A phenylalanine on a loop of the target, a secreted protein from Pseudonocardiaceae, lay at the site where a designed nanobody was modelled to dock. All the structures and binding outcomes described here were computed rather than measured.

Target sequence: MRKAIMRGVTTTAVVGSMLALSPQIALAGGNSCYSPTATACNLNASGFPGNDLHVDADVHGSGTGKWGVVINGRLACGETLFDAAAPPQSWTCKFMPAGNVHAYVIGPQGPVSLTVRW

Starting nanobody: QVQLQESGGGLVQAGGSLRLSCAASGSISSILAMGWYRQAPGKEREFVATIGDGGYTNYADSVKGRFTISRDNAKNTVYLQMNSLKPEDTAVYYCAVRASYSGGGGRSKLYWGQGTQVTVSS

Predicted complex (target, then binder):
């Protein structure tokens, strides 16, 4: 499903489209992580140009979830606390430094999911 | 917390130059990025330039080649050298700083200056 695949960019390798070399720079940057049973997951995404970074997160159970975004070894956005029982939520980290993104989500109970995108 | 003091705005003829400065002060643990946004009357605030603590820079396409961002880490100050100014550069320029502060638990926040007017006459 083309639209789902474009939205479901799950790895940096997806930029390898039909022809081995296509200037698919129009693809949004980012990455996702998901765990059906663990209480945390993390991800790495390279090539973030700075400025706005979008975060989607969900965890389960009762209590508090949290997520954080580390860029160039520093906590650049977060840690943000949220209700673990809430439906999936989205945030925007404004005016972020450029660099390689490492992000994580932790909750009281899985499944857990995290997406960063730009 | 963190305070930003902008300076260097003013009135200049087209083709001229201005240098904006923004000094960050207060309870600062680290500065992750500094930069500039601008807002012309009746328009949305737009990104101009950023410089990160690793020295990465990025510019809006409309200012590339004319504007140069730099920082003095000892003074926690960012500069925007604006050359070859055009009437469309007329705007209020806002300093933006993403920093963590003492007592913030390692968290960073985005801080804004009050803005400095740049007016480019033809």
């Amino acid at each position: 499903m083309r639209k789902a695949i474009m939205r479901g960019v799950t790895t940096t390798a997806v930029v390898g489209s039909m022809l081995a070399l296509s200037p698919q720079i129009a693809l949004a940057g980012g990455n996702s992580c998901y765990s059906p049973t663990a209480t945390a997951c993390n991800l790495n995404a390279s090539g973030f140009p700075g400025n706005d970074l979008h975060v989607d997160a969900d965890v389960h159970g009762s209590g508090t979830g949290k997520w954080g975004v580390v860029i160039n070894g520093r906590l650049a956005c977060g840690e943000t606390l949220f209700d673990a029982a809430a439906p999936p939520q989205s945030w925007t980290c404004k005016f972020m430094p450029a660099g390689n993104v490492h992000a994580y989500v932790i909750g009281p109970q899985g499944p857990v999911s995290l997406t960063v995108r730009w | 917390q963190v305070q930003l003091q902008e300076s260097g705005g003013g009135l200049v003829q087209a083709g001229g130059s201005l240098r904006l400065s923004c000094a960050a002060s207060g309870s600062i643990s680290s500065i992750l990025a500094m930069g500039w946004y601008r807002q012309a009357p009746g328009k949305e605030r737009e990104f101009v330039a950023t410089i990160g603590d690793g020295g990465y820079t990025n510019y809006a396409d409309s200012v590339k080649g004319r504007f140069t961002i730099s920082r003095d880490n000892a003074k926690n100050t960012v500069y925007l050298q604006m050359n070859s100014l055009k009437p469309e550069d007329t705007a209020v320029y806002y300093c933006a700083v993403r920093a963590s502060y003492s007592g913030g638990g390692g968290r960073s926040k985005l801080y804004w200056g009050q803005g400095t007017q740049v007016t480019v006459s033809s």

Numbering is sequential along each chain, with no antibody scheme applied. The phenylalanine was target F95, and against it lay binder A33 in CDR1, Y37 in the framework, T50 in CDR2, and A96, R98 and L110 in CDR3. Each variant was made from the best design so far, its parent.

## Variant 1: neighbours in CDR1

L32->Y/A33->T was predicted to be a large setback. Binder L32 had rested against target R74, A76 and P97, and binder A33 against target F95 and P97. The variant could not be placed with confidence, so its contacts are unknown. Both substitutions added bulk and a hydroxyl to a mostly nonpolar contact, and either could have spoiled the fit.

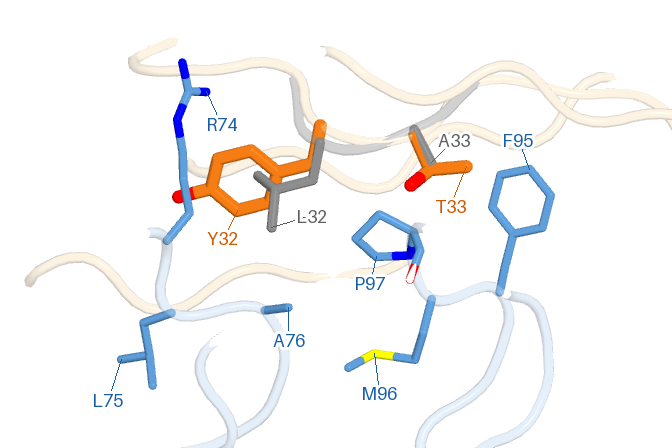
L32->Y/A33->T is overlaid on the parent's pose, with old side chains gray, new ones orange, and target residues, including R74, F95 and P97, blue. In every panel, a dashed line is a polar contact in that particular model; some don't hold up in repeat predictions, and the text doesn't count them.

## Variant 2: the end of CDR3

With S108->W/L110->Q, predicted association was strongly disfavored relative to the parent. Binder S108 had hydrogen-bonded to the backbone of target A76, while binder L110 lay against target K94 and F95. No reliable pose emerged. Tryptophan may have been too large for the serine's place, or glutamine too polar beside the target's phenyl ring.

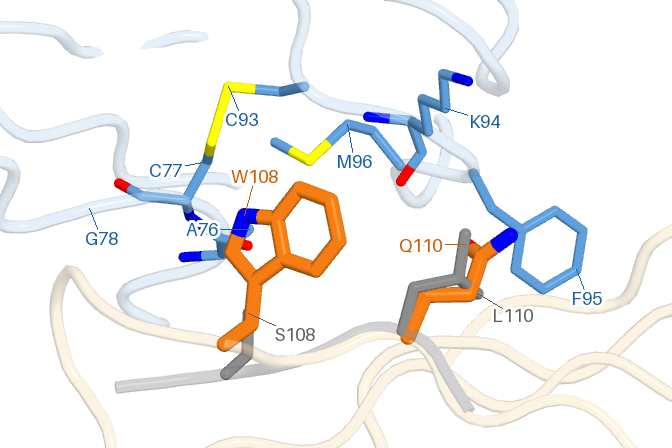
S108->W/L110->Q is laid onto the parent's pose beside target A76, K94 and F95.

## Variant 3: isoleucine at 98

Predicted affinity for R98->I was severely compromised. Binder R98 had hydrogen-bonded to the target backbone at A76, K94 and F95, and leaned on target F95 and M96. Isoleucine has neither that reach nor any side-chain donor, which probably explains why the model found no convincing way to dock the variant.

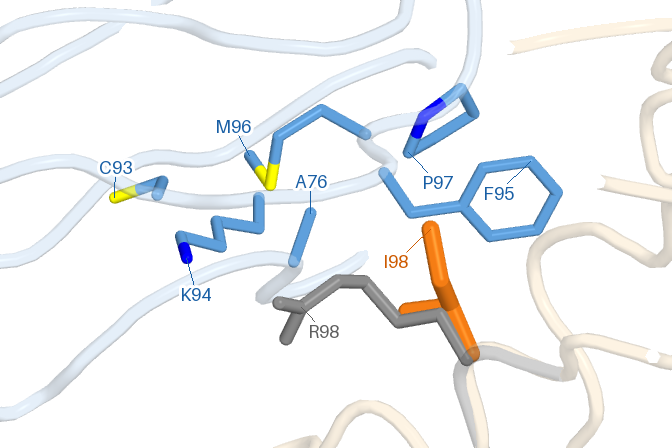
R98->I is superimposed on the parent's pose near target A76, K94, F95 and M96.

## Variant 4: positions 30 and 33

Relative to the parent, S30->N/A33->L made the predicted interaction weaker. Binder S30 had only grazed target R74, whereas binder A33 sat against target F95 and P97. The new pose was uncertain. Both variants that enlarged residue 33 lost ground, hinting at limited room there, although neither changed it alone.

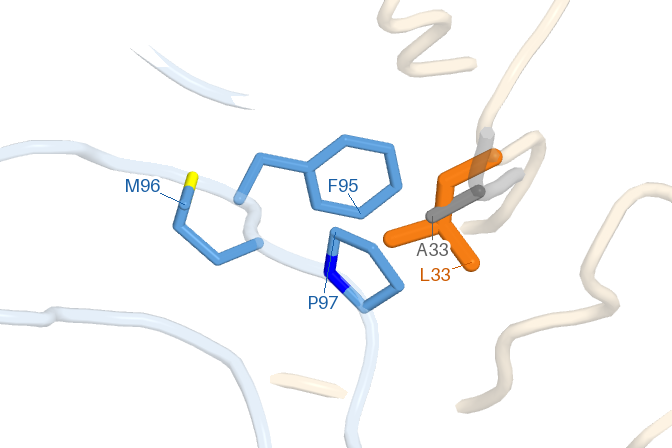
A33->L is shown with target F95, M96 and P97.

## Variant 5: positions 35 and 53

G35->L/D53->G was, by prediction, a major step backward. Binder G35 had been just within reach of target F95, and binder D53 in CDR2 had formed a salt bridge with target R74. Glycine removed that charge, and leucine may have crowded the target's ring. With both changed and no trustworthy pose, the cause remained open, and the starting design was still the parent.

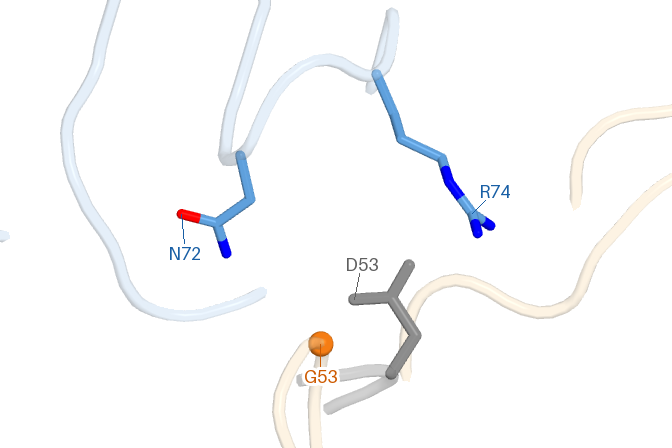
D53->G is laid onto the parent's pose next to target N72 and R74.

## Variant 6: phenylalanine at 30

For the binder carrying S30->F, computed association was favored over the parent. Where serine had scarcely reached target R74, the new CDR1 ring packed against it, plausibly because a larger side chain could cover more of the arginine. Elsewhere, binder Y56 gained contact with target P49, and binder D53 lost its salt bridge to target R74, so that bridge appeared dispensable in this setting. The substitution was carried forward.

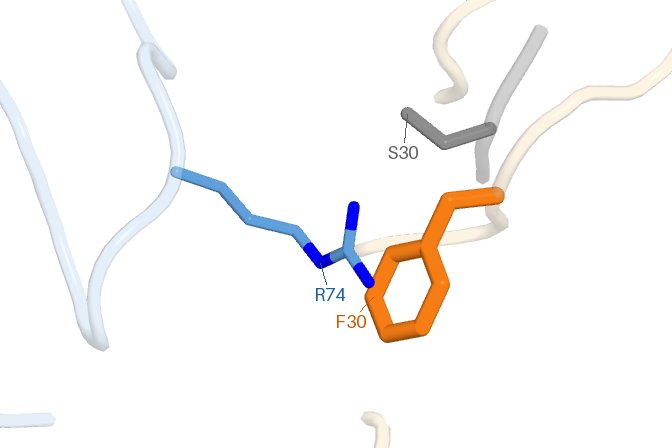
S30->F is shown beside target R74.

## Variant 7: positions 50 and 108

Modelled affinity for T50->I/S108->K fell sharply. Binder I50 touched target F95 as threonine had. Binder K108 traded the serine's bond to the backbone of target A76 for one to the backbone of target L75, and also lay against that leucine. Binder R107 lost its backbone hydrogen bond to target E79, and packing against target P49 passed from binder Y56 to N58. Lysine may have displaced this part of CDR3, but the isoleucine could not be cleared of blame.

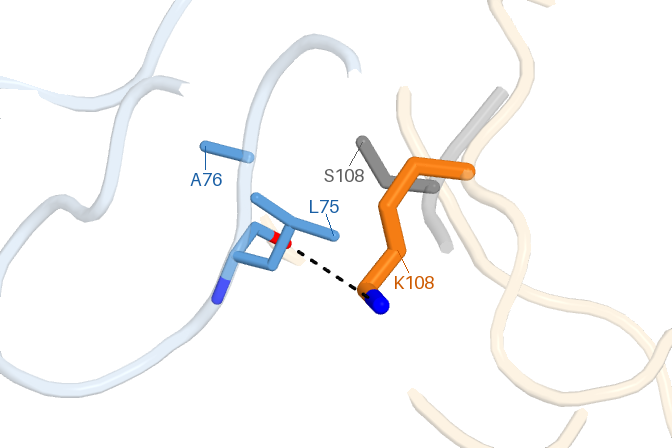
S108->K is shown with target L75 and A76.

## Variant 8: positions 50 and 96

Compared with the parent, T50->M/A96->P strengthened the predicted interaction. Binder M50 kept the contact with target F95 and extended to target G50 and N51, as a long, flexible side chain can. Binder P96 met target F95 as alanine had, and may have stiffened the base of CDR3. Binder Y56 lost its contact with target P49. Both substitutions were kept, with their separate contributions unknown.

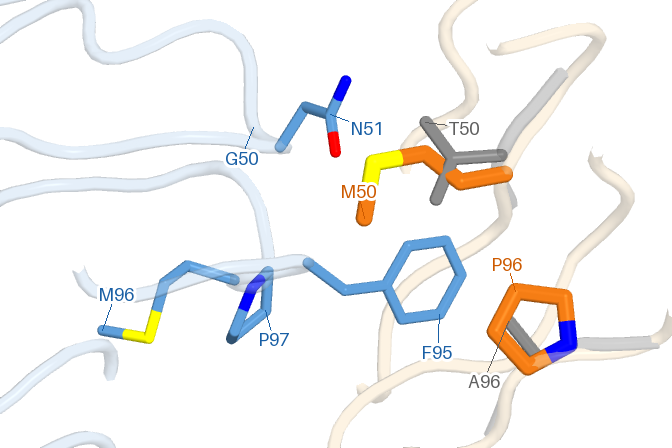
T50->M/A96->P is shown around target G50, N51 and F95.

## Variant 9: methionine at 96

P96->M was expected to be a serious setback. The binder's new methionine still lay against target F95, and framework F47 of the binder gained contact with that ring too, so the contacts alone did not explain the loss. Since alanine and proline had both been accommodated, the position may need a compact residue.

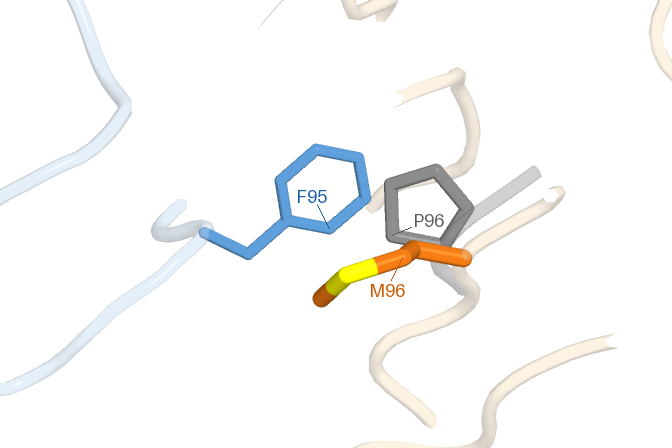
Binder P96->M is shown against target F95.

## Variant 10: tyrosine at 98

With R98->Y, modelled association was far less favorable than for the parent. The variant had no dependable pose, whereas the arginine had bonded to the target backbone at A76, K94 and F95. Tyrosine offers surface and a hydroxyl, but cannot donate to several carbonyls as a guanidinium can. Together with the isoleucine result, this suggested that nonpolar bulk could not replace those bonds.

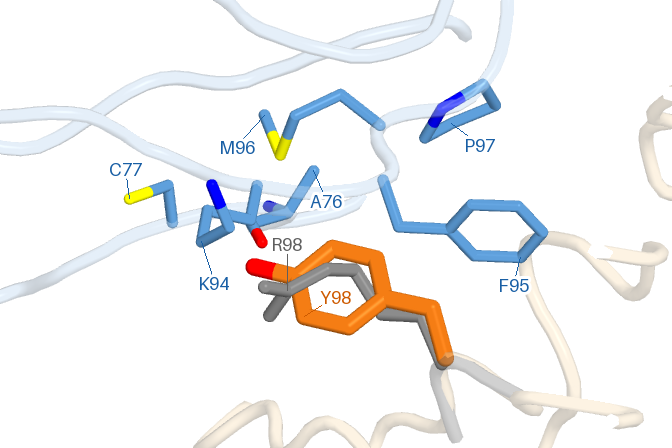
R98->Y is overlaid on the parent's pose near target A76, K94, F95 and M96.

## Variant 11: positions 30 and 108

Predicted affinity for F30->R/S108->V was badly compromised. Binder R30 still lay against target R74, but now brought positive charges close together. Binder V108 touched target A76 without the serine's hydrogen bond to its backbone. Repulsion and the missing bond were both plausible costs, and the paired change could not separate them.

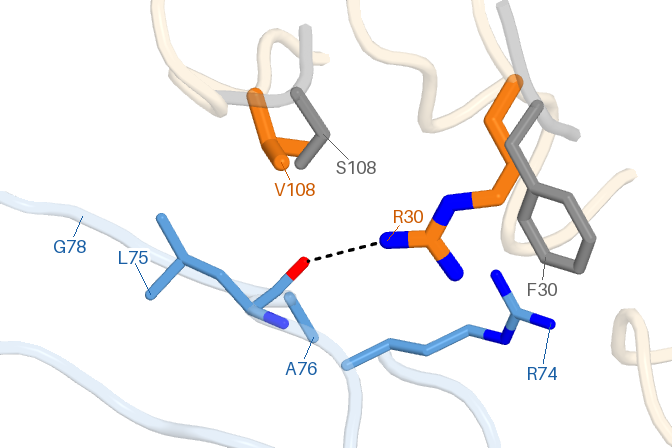
F30->R/S108->V is shown with target R74, L75, A76 and G78.

## Variant 12: leucine at 56

Relative to the parent, Y56->L made the computed interaction stronger. The binder's CDR2 tyrosine had by now only brushed target A98, whereas leucine settled against it, with no contact changes elsewhere. A smaller aliphatic side chain probably fitted the alanine's methyl group better than the long, flat phenol did. The leucine was retained.

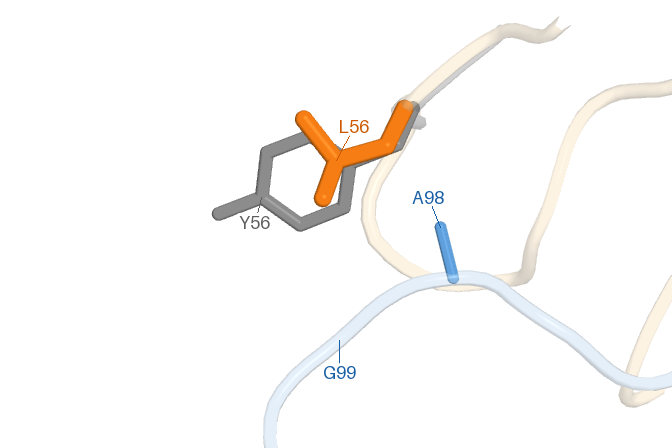
Y56->L is shown beside target A98 and G99.

## Variant 13: positions 30 and 110

F30->W/L110->V was predicted to be an improvement. Binder W30 lay against target R74 as phenylalanine had, and the shorter binder V110 kept target F95 while letting go of target K94. Binder D53 also gained a hydrogen bond to target N72. A small resettling of the interface may have helped, though neither substitution could be credited alone. This variant became the parent.

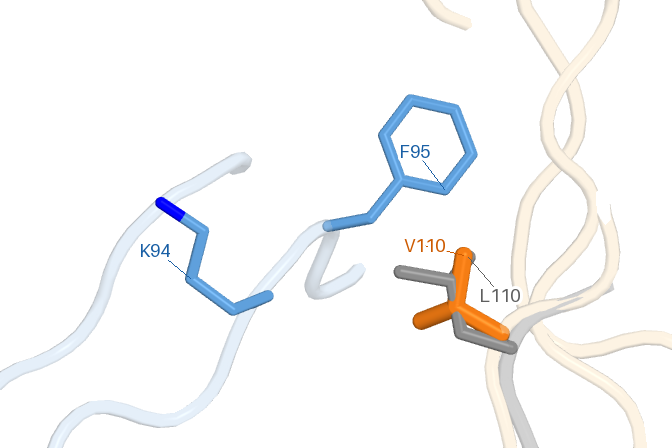
L110->V is shown with target K94 and F95.

## Variant 14: asparagine at 30

For the binder carrying W30->N, predicted association was about on par with the parent. Binder N30 maintained contact with target R74 and added a hydrogen bond to it, perhaps making up for the lost ring surface. An aromatic residue thus seemed unnecessary here, which also cast suspicion on the leucine in the earlier S30->N/A33->L pair. The parent kept its tryptophan.

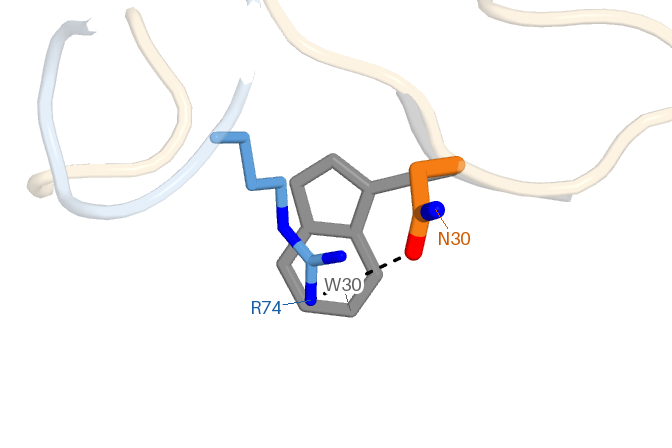
W30->N is shown next to target R74.

## Variant 15: positions 32 and 52

Computed affinity for L32->T/G52->Y dropped steeply. Binder L32 had packed against target A76 and P97, and binder G52 in CDR2 had lightly touched the same proline. The variant could not be docked reliably. Threonine may have given up useful nonpolar contact, or tyrosine may have found no room where glycine had been.

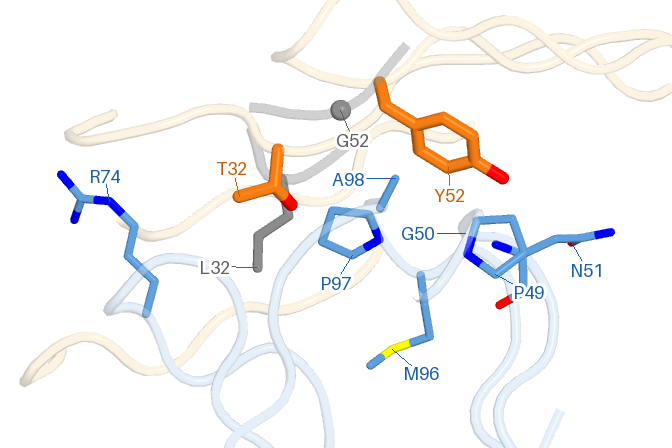
L32->T/G52->Y is laid onto the parent's pose near target N51, R74, P97 and A98.

## Variant 16: positions 56 and 58

Compared with the parent, L56->Q/N58->E weakened the predicted interaction. Binder Q56 still met target A98, but binder E58 hardly reached target P49, whose backbone the asparagine had hydrogen-bonded. The bond from binder D53 to target N72 also disappeared. Glutamate cannot donate to a carbonyl, which offered a likely reason, although the more polar residue at 56 may have contributed. Neither substitution was kept.

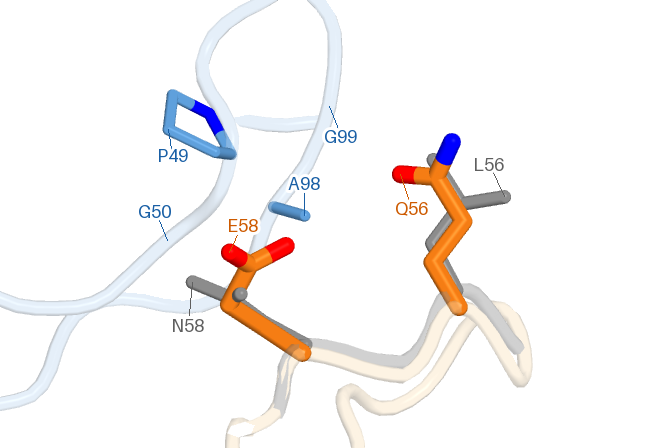
L56->Q/N58->E is shown with target P49, G50, A98 and G99.

## What the target wants

The best design was variant 13, predicted to bind far better than the start, from which it differed by S30->W/T50->M/Y56->L/A96->P/L110->V.

Final nanobody: QVQLQESGGGLVQAGGSLRLSCAASGSISWILAMGWYRQAPGKEREFVAMIGDGGLTNYADSVKGRFTISRDNAKNTVYLQMNSLKPEDTAVYYCPVRASYSGGGGRSKVYWGQGTQVTVSS

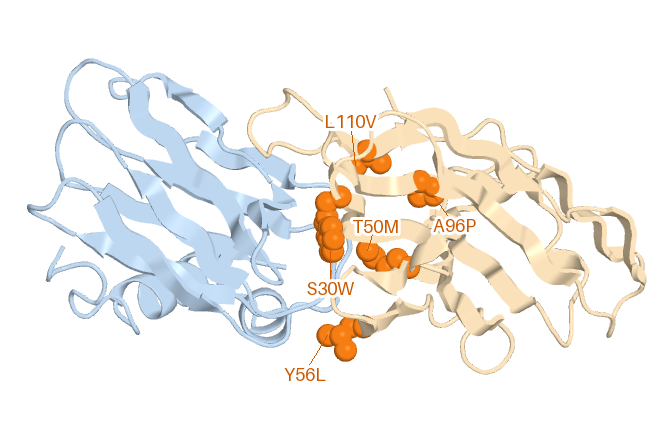
The whole final complex is shown with the target pale blue, the binder pale orange, and side chains that differ from the start as orange spheres.

The predictions favored a binder that surrounded target F95 with closely fitting, mostly nonpolar side chains: compact residues at binder 33 and 96, methionine at 50, an aliphatic residue at 110, and the untested framework Y37. They also favored hydrogen-bond donors facing the target's backbone. Binder R98 was the clearest case, while support for binder S108 and N58 came only from paired substitutions. Elsewhere, they preferred leucine at binder 56 against target A98, and an uncharged residue at binder 30 able to reach target R74, whether an aromatic or asparagine.

The changes to avoid, by these predictions, were replacing binder R98 and putting a long side chain at binder 96. Less certainly, they argued against added bulk at binder 33, 35 or 52, polar replacements at 32 or 110, a positive charge at 30, and the loss of the small donors at 58 and 108.